Designing a minibinder for a lysine-flanked hydrophobic patch

The chemical problem at this site is to cover a small greasy surface while accommodating the charges around it. The target, a phosphoribosylglycinamide formyltransferase from unclassified Gammaproteobacteria, presents a helix where leucine, phenylalanine and methionine sit among lysines, with aspartates on a loop nearby. Its partner here is a helical minibinder of 90 residues. All structures and binding effects below are predictions from evaluating modelled interfaces, and none is measured.

Target sequence: MVILQNLQTKKKFLMGKMKAVVLLSGNGSNFKNILDRIKDGYLNMEICAVISDNEKAYGLQRAKDENIKTFSLKDNINDDLNKFLDKIDLDLIILAGYMKILPPDIVDKYNGKILNIHPSLLPKYKGMNTHQRVIEDKESFHGATVHFVTDKLDGGPLILQQKISVDAKDTAETLKEKVHCAEYSIYPLVIKWYIDGLLEQSENNFLFKGEKIESPIQDISNIK

Starting binder: MSDEELEELYDEFEEEALEALKKIFEKYYKKTEDEEIKENMEKKYEEIEKGIKRFVKLMKVYKEFEDPESLEEFAEEFIELVEEKFKRFQ

Structure prediction before any mutation:
């Protein structure tokens, strides 16, 4: 029997297994990685559904192959998403290659329960095509950032970043693969912090093991 | 507190938590007619009910809460989480 170590873990033990949905727009490589980390026992959680704004997204097929419920958003994304989310027992929304803006009422309703991963060292290179923009700007470093999603003007609190080197011979495609490796390392880690009760959103920051953290944690070596 | 006093404290927590769970569940369950939502609410109710009972068994073994005030604070926070959970099914 597992000895319950802290108050937040005790609360989660009482509430049952953590349940999440994944929102994606394309291939679902981060979704697949997260699912693999559930299968190998690293993430003690369940993915209840995979939701996409693109009915042709390969990530939906990945979910179907695993007998995970899928949902395609259609004409009215806000209404569709609200109706679907209201029906399920949900603890966490995971954005993993989701290319649309979440409706403000969803962000408000699930405040503190929404994570996203972005392929850059935020606040640098917000938006799309980050790998190409990094190459064109001749940056020496690139990376990935996991952050909370909020309704704040400047975005949600940045949690964890992984830096990678940009070599002179890198292309947008080789950088994309390097960034994927970084994403596969940091996203399951932050999700684990969340489901283990170590991570909590707090205003413009986050709490990690009860301590207020004002800037993102850099690379995995700073983590216990 | 004696072991007997602690077990009574833990039994009181269990009774309070189960009663609150039932009241909260019934409050939100009656507000919905969607059968899929009702089924999911019932599953969650059963999960929390089992969680409460198992947690109390653990408290009796390990004596994790030896202070009535800290257990009451925990109970209040837990009940708020239960309310938030079932409210989200609306």

At the start, binder residues I48, I52, F55, F74 and F78 lie against the target helix around L14 and M15. The binder's E64 and E77 pair with target K10 and K11, while its K44 and K85 reach target D89. Each mutant is built on and compared with the baseline, the best design so far, initially this one.

I37M/I52V/R54E leaves predicted binding about the same. All three mutations lie in the binder's second helix. M37 keeps the contact with target K87 and adds D86, the smaller V52 still touches target L14, and E54 rests against target F13 as the arginine did. The packing partners survive, which may explain the tolerance, though opposing effects could cancel. The baseline stays.

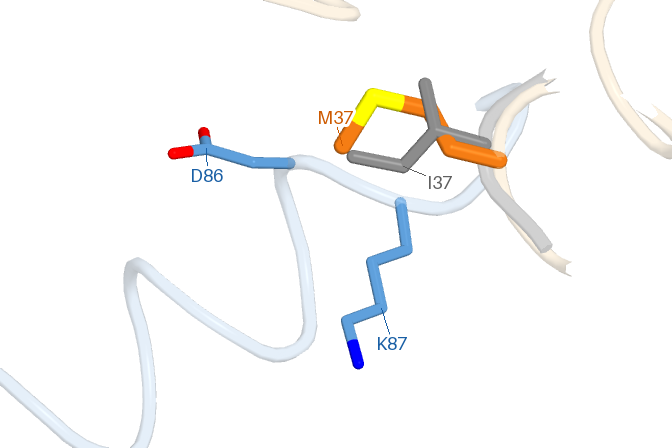
I37M beside target D86 and K87, with the old side chain gray, the new one orange and target residues blue, as in all the close-ups. The close-ups each come from a single predicted structure, whose polar contacts are dashed; the description keeps to bonds found in a majority of the models.

L81M, in the binder's third helix, also has no appreciable predicted effect. Leucine lies against target K11, and the longer methionine touches M15 as well. The extra reach brings no evident benefit, and leucine is retained.

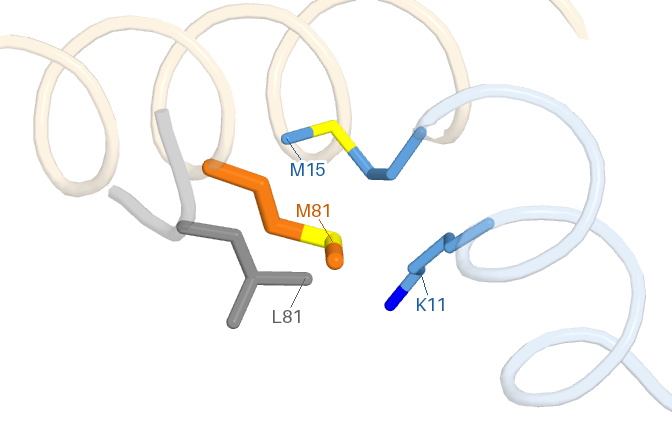
L81M with target K11 and M15.

I37M/L81I/F89R is a far poorer predicted binder and is discarded. In the baseline, binder I37 touches target K87, L81 touches target K11, and F89 covers target I88 and D89. The mutant has no reliable placement from which to read new contacts. Since I37M was tolerated in another combination, suspicion falls on the β-branched isoleucine or the loss of the aromatic ring, but neither is isolated.

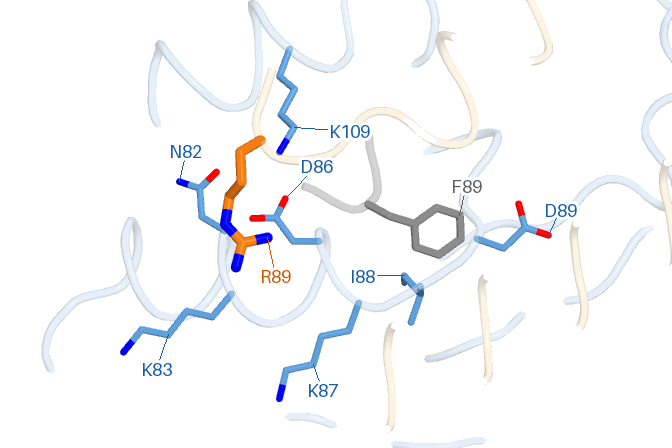
F89R laid onto the baseline pose, near target K87, I88 and D89.

With K85R, the modelled interaction is essentially unchanged. The binder's lysine, in the third helix, packs against target M15 and D89, forms salt bridges with D89 and D91, and hydrogen bonds to the L90 backbone. Arginine preserves the bridges and the M15 contact, but approaches the like-charged target K113, while binder R88 takes over the backbone bond. Either cation seems serviceable, and the baseline keeps lysine.

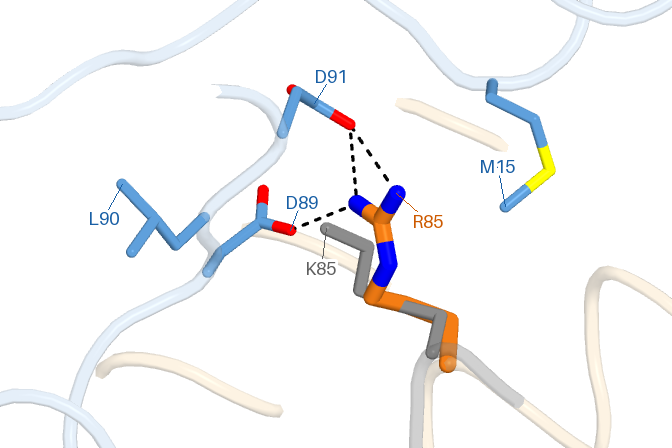
K85R among target M15, D89, L90 and D91.

The predicted effect of F74Q is negative. The binder's phenylalanine projects from the third helix onto target L7, K10, K11 and L14, and with glutamine the model cannot place the binder with confidence. A polar amide is probably a poor substitute for a ring lying across leucines and the hydrocarbon stems of lysines. F74 stays.

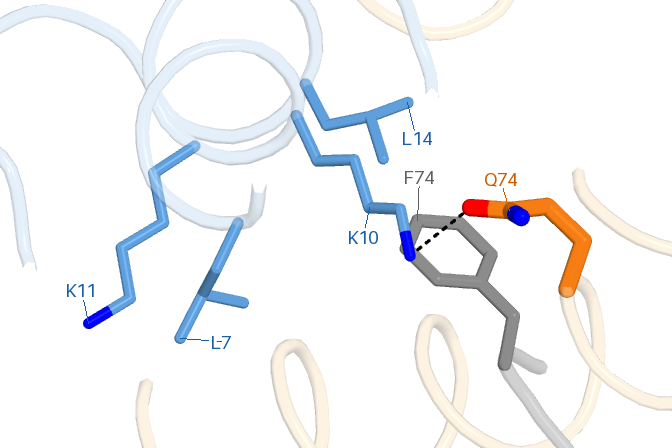
F74Q facing target L7, K10, K11 and L14.

K85E makes the modelled interaction much weaker. No dependable pose emerges, but the old contacts suggest a cause: a carboxylate replaces the cation that paired with target D89 and D91, presumably turning attraction into repulsion. It is not kept.

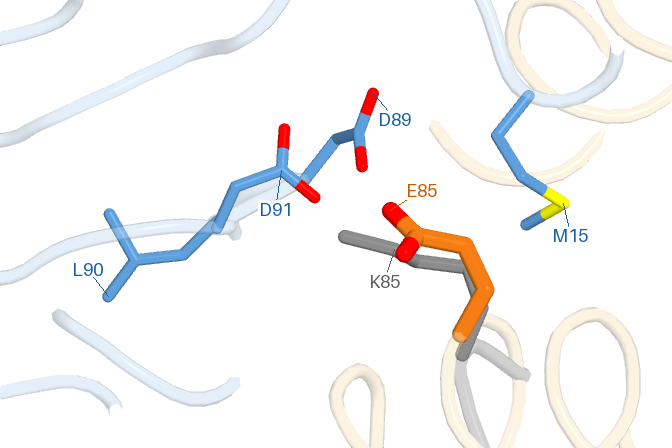
K85E superimposed on the baseline pose, with target M15, D89, L90 and D91.

G51N is a better predicted binder. The glycine, in the binder's second helix, only grazes target F13 and L14. Asparagine packs against L14 and hydrogen bonds to the backbone of both, probably using carbonyls left available at the end of the target helix. Nearby, binder E47 gains contact with target G16 and a bond to the K17 backbone, and binder L81 reaches target M15. This becomes the baseline.

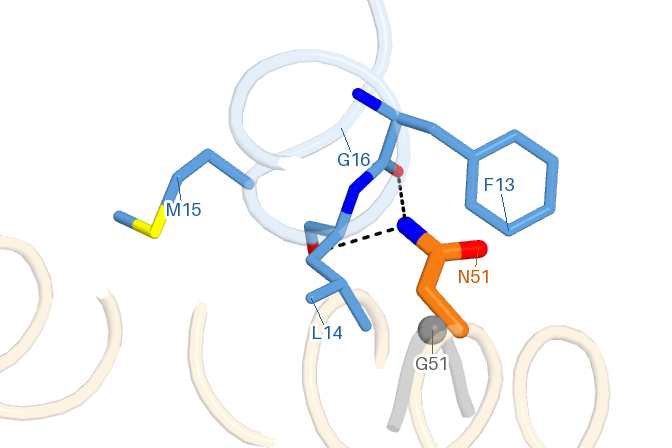
G51N alongside target F13, L14, M15 and G16.

For E64D, the predicted effect is strongly negative. This binder loop residue keeps its salt bridge and packing with target K10, but the shorter side chain no longer reaches target L4. Farther away, binder D34 loses its bridge to target K87, and binder K44 its packing on target D89. These modest changes do not readily explain so large a drop. Glutamate remains.

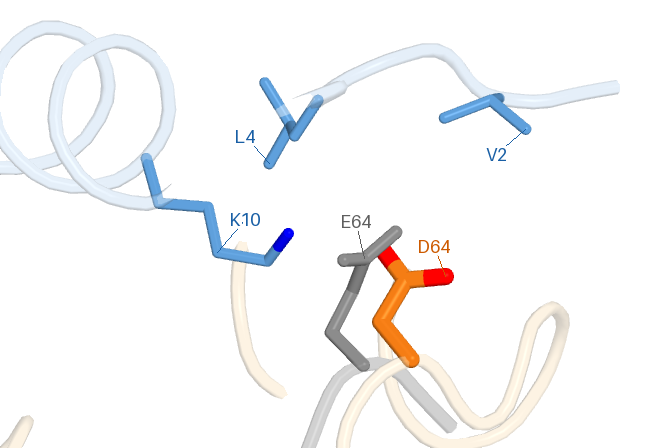
E64D near target V2, L4 and K10.

I37D/N51K/F74W gives a much poorer predicted binder, with no trustworthy pose, and is set aside. It puts a charge where binder I37 packed on target K87, removes the amide bonded to the backbone of target F13 and L14, and enlarges the ring over target L7 and L14. Any of these could be responsible.

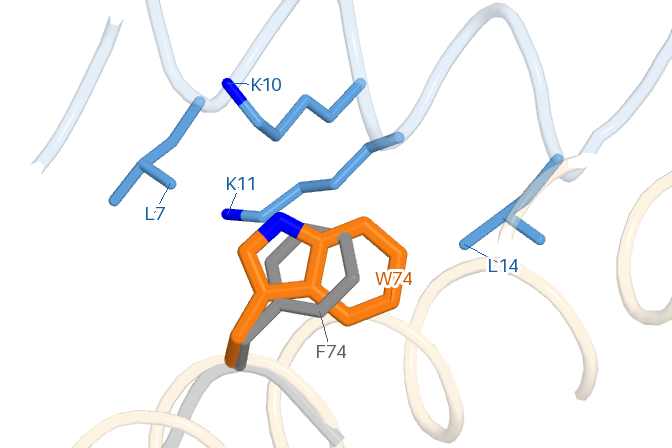
F74W overlaid on the baseline pose, with target L7, K10, K11 and L14.

The modelled interaction gets far weaker with K85L. Leucine still touches target M15, but the links to target D89, D91 and the L90 backbone disappear. The binder shifts, its D34, I37 and N40 leaving target K87 while its N51 and R54 meet target N44. Taken with the arginine and glutamate results, this argues that position 85 needs positive charge and that packing alone is insufficient. The mutation is dropped.

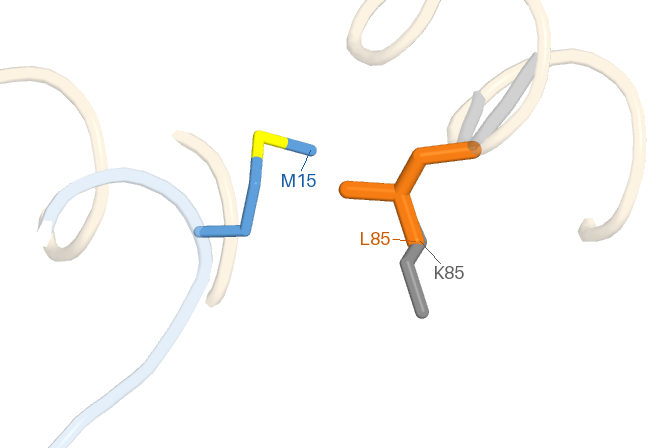
K85L beside target M15, with the old binder laid onto the new pose.

R88Y likewise has a large negative predicted effect. In the current baseline this arginine, near the end of the binder's third helix, lies against target Y110; tyrosine finds no lasting partner. The pose moves, again giving up contacts with target K87, and binder L58 and Y62 land on target D196 and L198. A rigid ring may fit poorly where a flexible chain can settle. The baseline is unchanged.

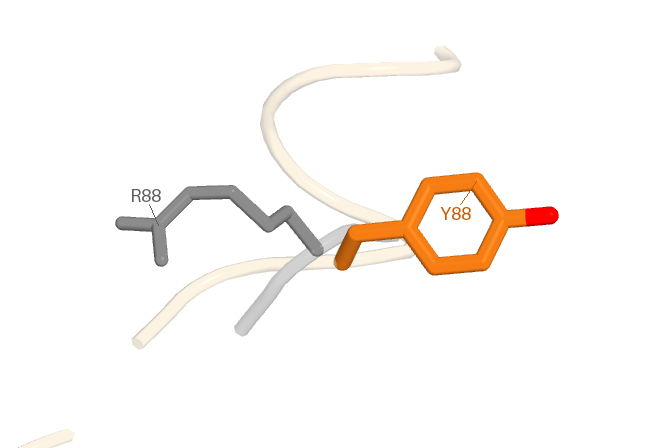
R88Y with the old binder laid onto the new pose and no target residue close enough to draw.

K44R/Y62D/K85R strengthens the modelled interaction. In the binder's second helix, R44 keeps the lysine's links to target D89 and the M15 backbone, and adds a bridge to D91 and a bond to the K17 backbone, which binder E47 relinquishes. Binder R85 still bridges both aspartates, and position 62 has no persistent target contact before or after. Because K85R alone was neutral earlier, the broader hydrogen bonding of R44 is an attractive explanation, but no mutant isolates it. All three mutations enter the baseline.

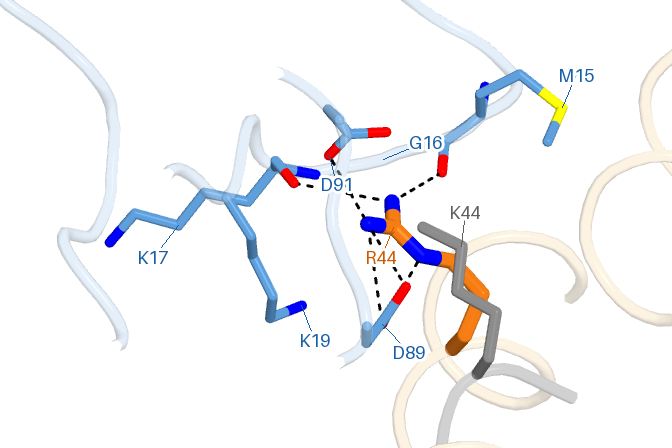
K44R with target M15, K17, K19, D89 and D91.

L58D/F74N/F78D is predicted to bind far more poorly and cannot be docked convincingly. Binder L58 had covered target M1 and F13, F74 the stretch from L7 to L14, and F78 both L14 and M15. Burying polar replacements there would probably be costly, and the binder's own fold might suffer too. Their shares cannot be separated, and none is kept.

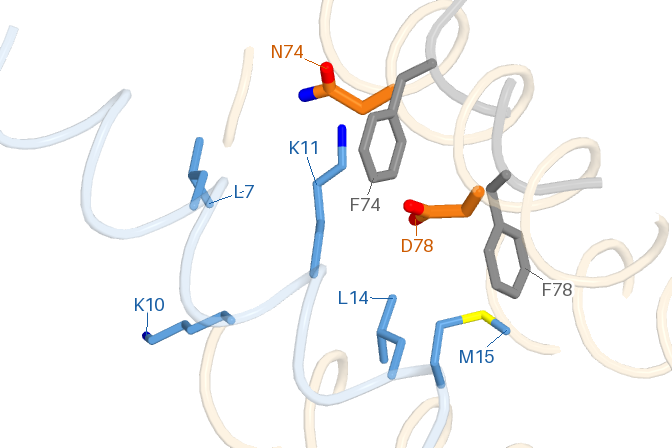
F74N and F78D opposite target L7, K10, K11, L14 and M15.

With E47R the predicted effect is negative. The glutamate in the binder's second helix forms a salt bridge with target K19, whereas arginine sets a like charge beside it. Binder R44 also loses its bond to the target K17 backbone. The charge reversal is the simplest explanation, and E47 is retained.

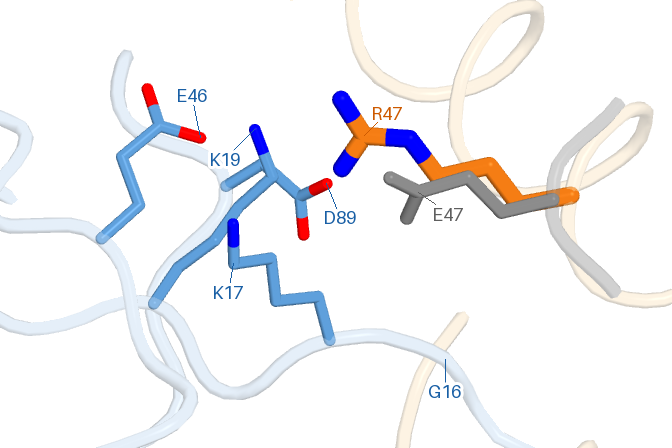
E47R near target G16, K17, K19 and D89.

L58F is neither a better nor a poorer predicted binder. At this spot in the binder's second helix, leucine touches target M1 and F13. Phenylalanine keeps only F13, which binder N51 now also packs against. It looks like an even exchange, so leucine stays.

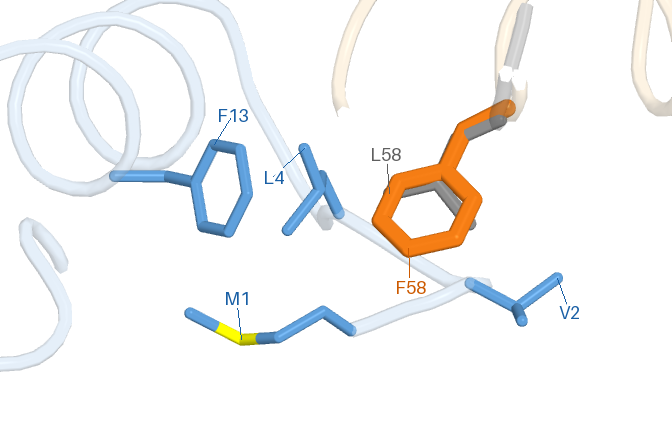
L58F with target M1, V2, L4 and F13.

The predicted effect of R88M is positive. In this baseline the binder's arginine touches target Y110 and bonds to the L90 backbone, but sits near the like-charged K113. Methionine packs against target K109, Y110 and K113, and its main chain hydrogen bonds to K109. Binder E47 also recovers the target K17 backbone bond from R44. Methionine plausibly removes repulsion while keeping a flexibility that tyrosine, also uncharged, lacks. It joins the baseline.

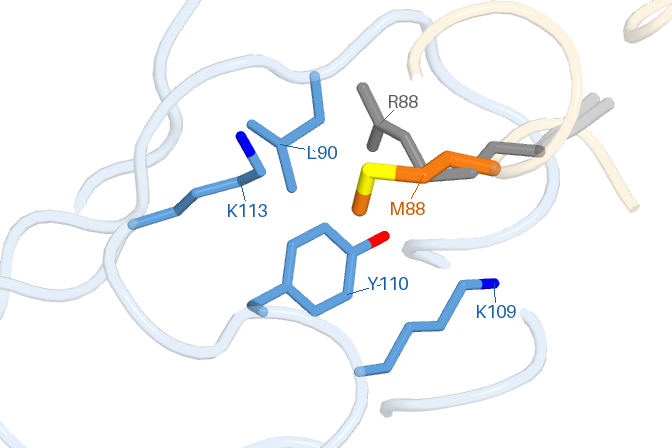
R88M among target L90, K109, Y110 and K113.

E36W/R44K/F55Y weakens the modelled interaction greatly, leaving the binder's position unresolved. It removes the acid paired with target K69, reverts the arginine bridging target D89 and D91, and adds a hydroxyl to the ring over target K10 and L14. Lysine at binder position 44 supported earlier poses, so the reversion alone seems an unlikely cause, but the blame cannot be assigned. The baseline stands.

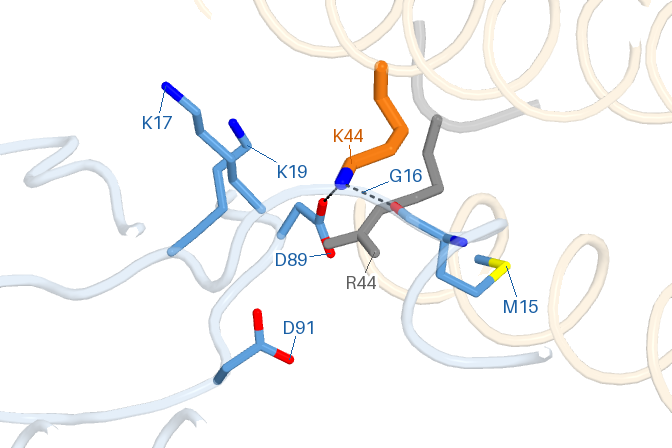
R44K placed on the baseline pose, with target M15, K17, K19, D89 and D91.

F78Y is a much poorer predicted binder. Phenylalanine in the binder's third helix covers target L14 and M15, while tyrosine holds only L14, and binder R85 loses its packing on target D89. The added hydroxyl probably finds neither room nor a partner in this nonpolar spot. F78 is retained.

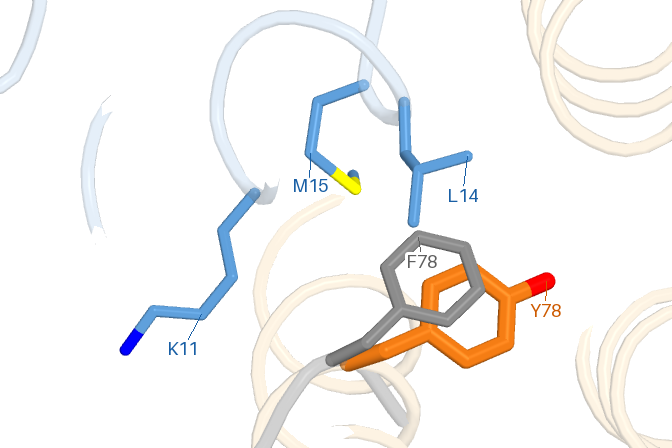
F78Y against target K11, L14 and M15.

The best design overall carries K44R/G51N/Y62D/K85R/R88M. It is a far better predicted binder than the start, with a confidently modelled interface.

Final binder: MSDEELEELYDEFEEEALEALKKIFEKYYKKTEDEEIKENMEKRYEEIEKNIKRFVKLMKVDKEFEDPESLEEFAEEFIELVEERFKMFQ

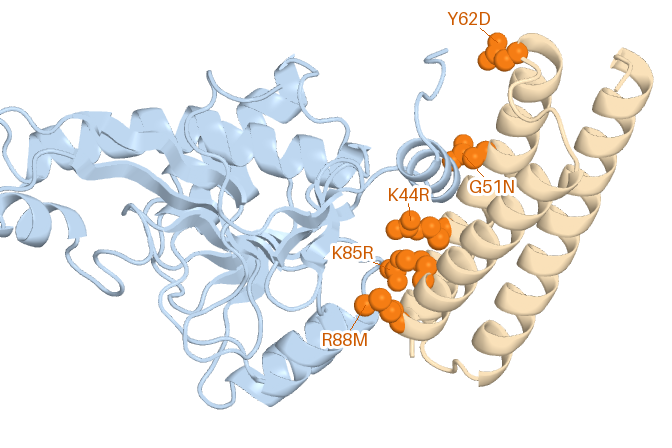
The final complex, with the target pale blue, the binder pale orange and side chains that differ from the start as orange spheres.

For this target, the predictions favor a nonpolar center over L7, L14 and M15. Binder F74 and F78 are its best-supported members, accompanied by I48, F55 and L81. Avoid a polar replacement at 74, or even an added hydroxyl at 78. Binder positions 58 and 81 are more forgiving, accepting phenylalanine and methionine respectively without predicted gain.

Around that center, the predictions favor matching each local charge. Target D89 and D91 call for lysine or arginine at binder position 85, where an acid or leucine is heavily penalized; arginine at 44 is supported only in combination. Target K19 favors glutamate over arginine at binder position 47, and beside target K10, position 64 prefers glutamate to the shorter aspartate. Finally, the models favor asparagine at binder position 51 to engage the backbone at the end of the target helix, and flexible, uncharged methionine at 88, rather than arginine or tyrosine, to lie against target K109, Y110 and K113.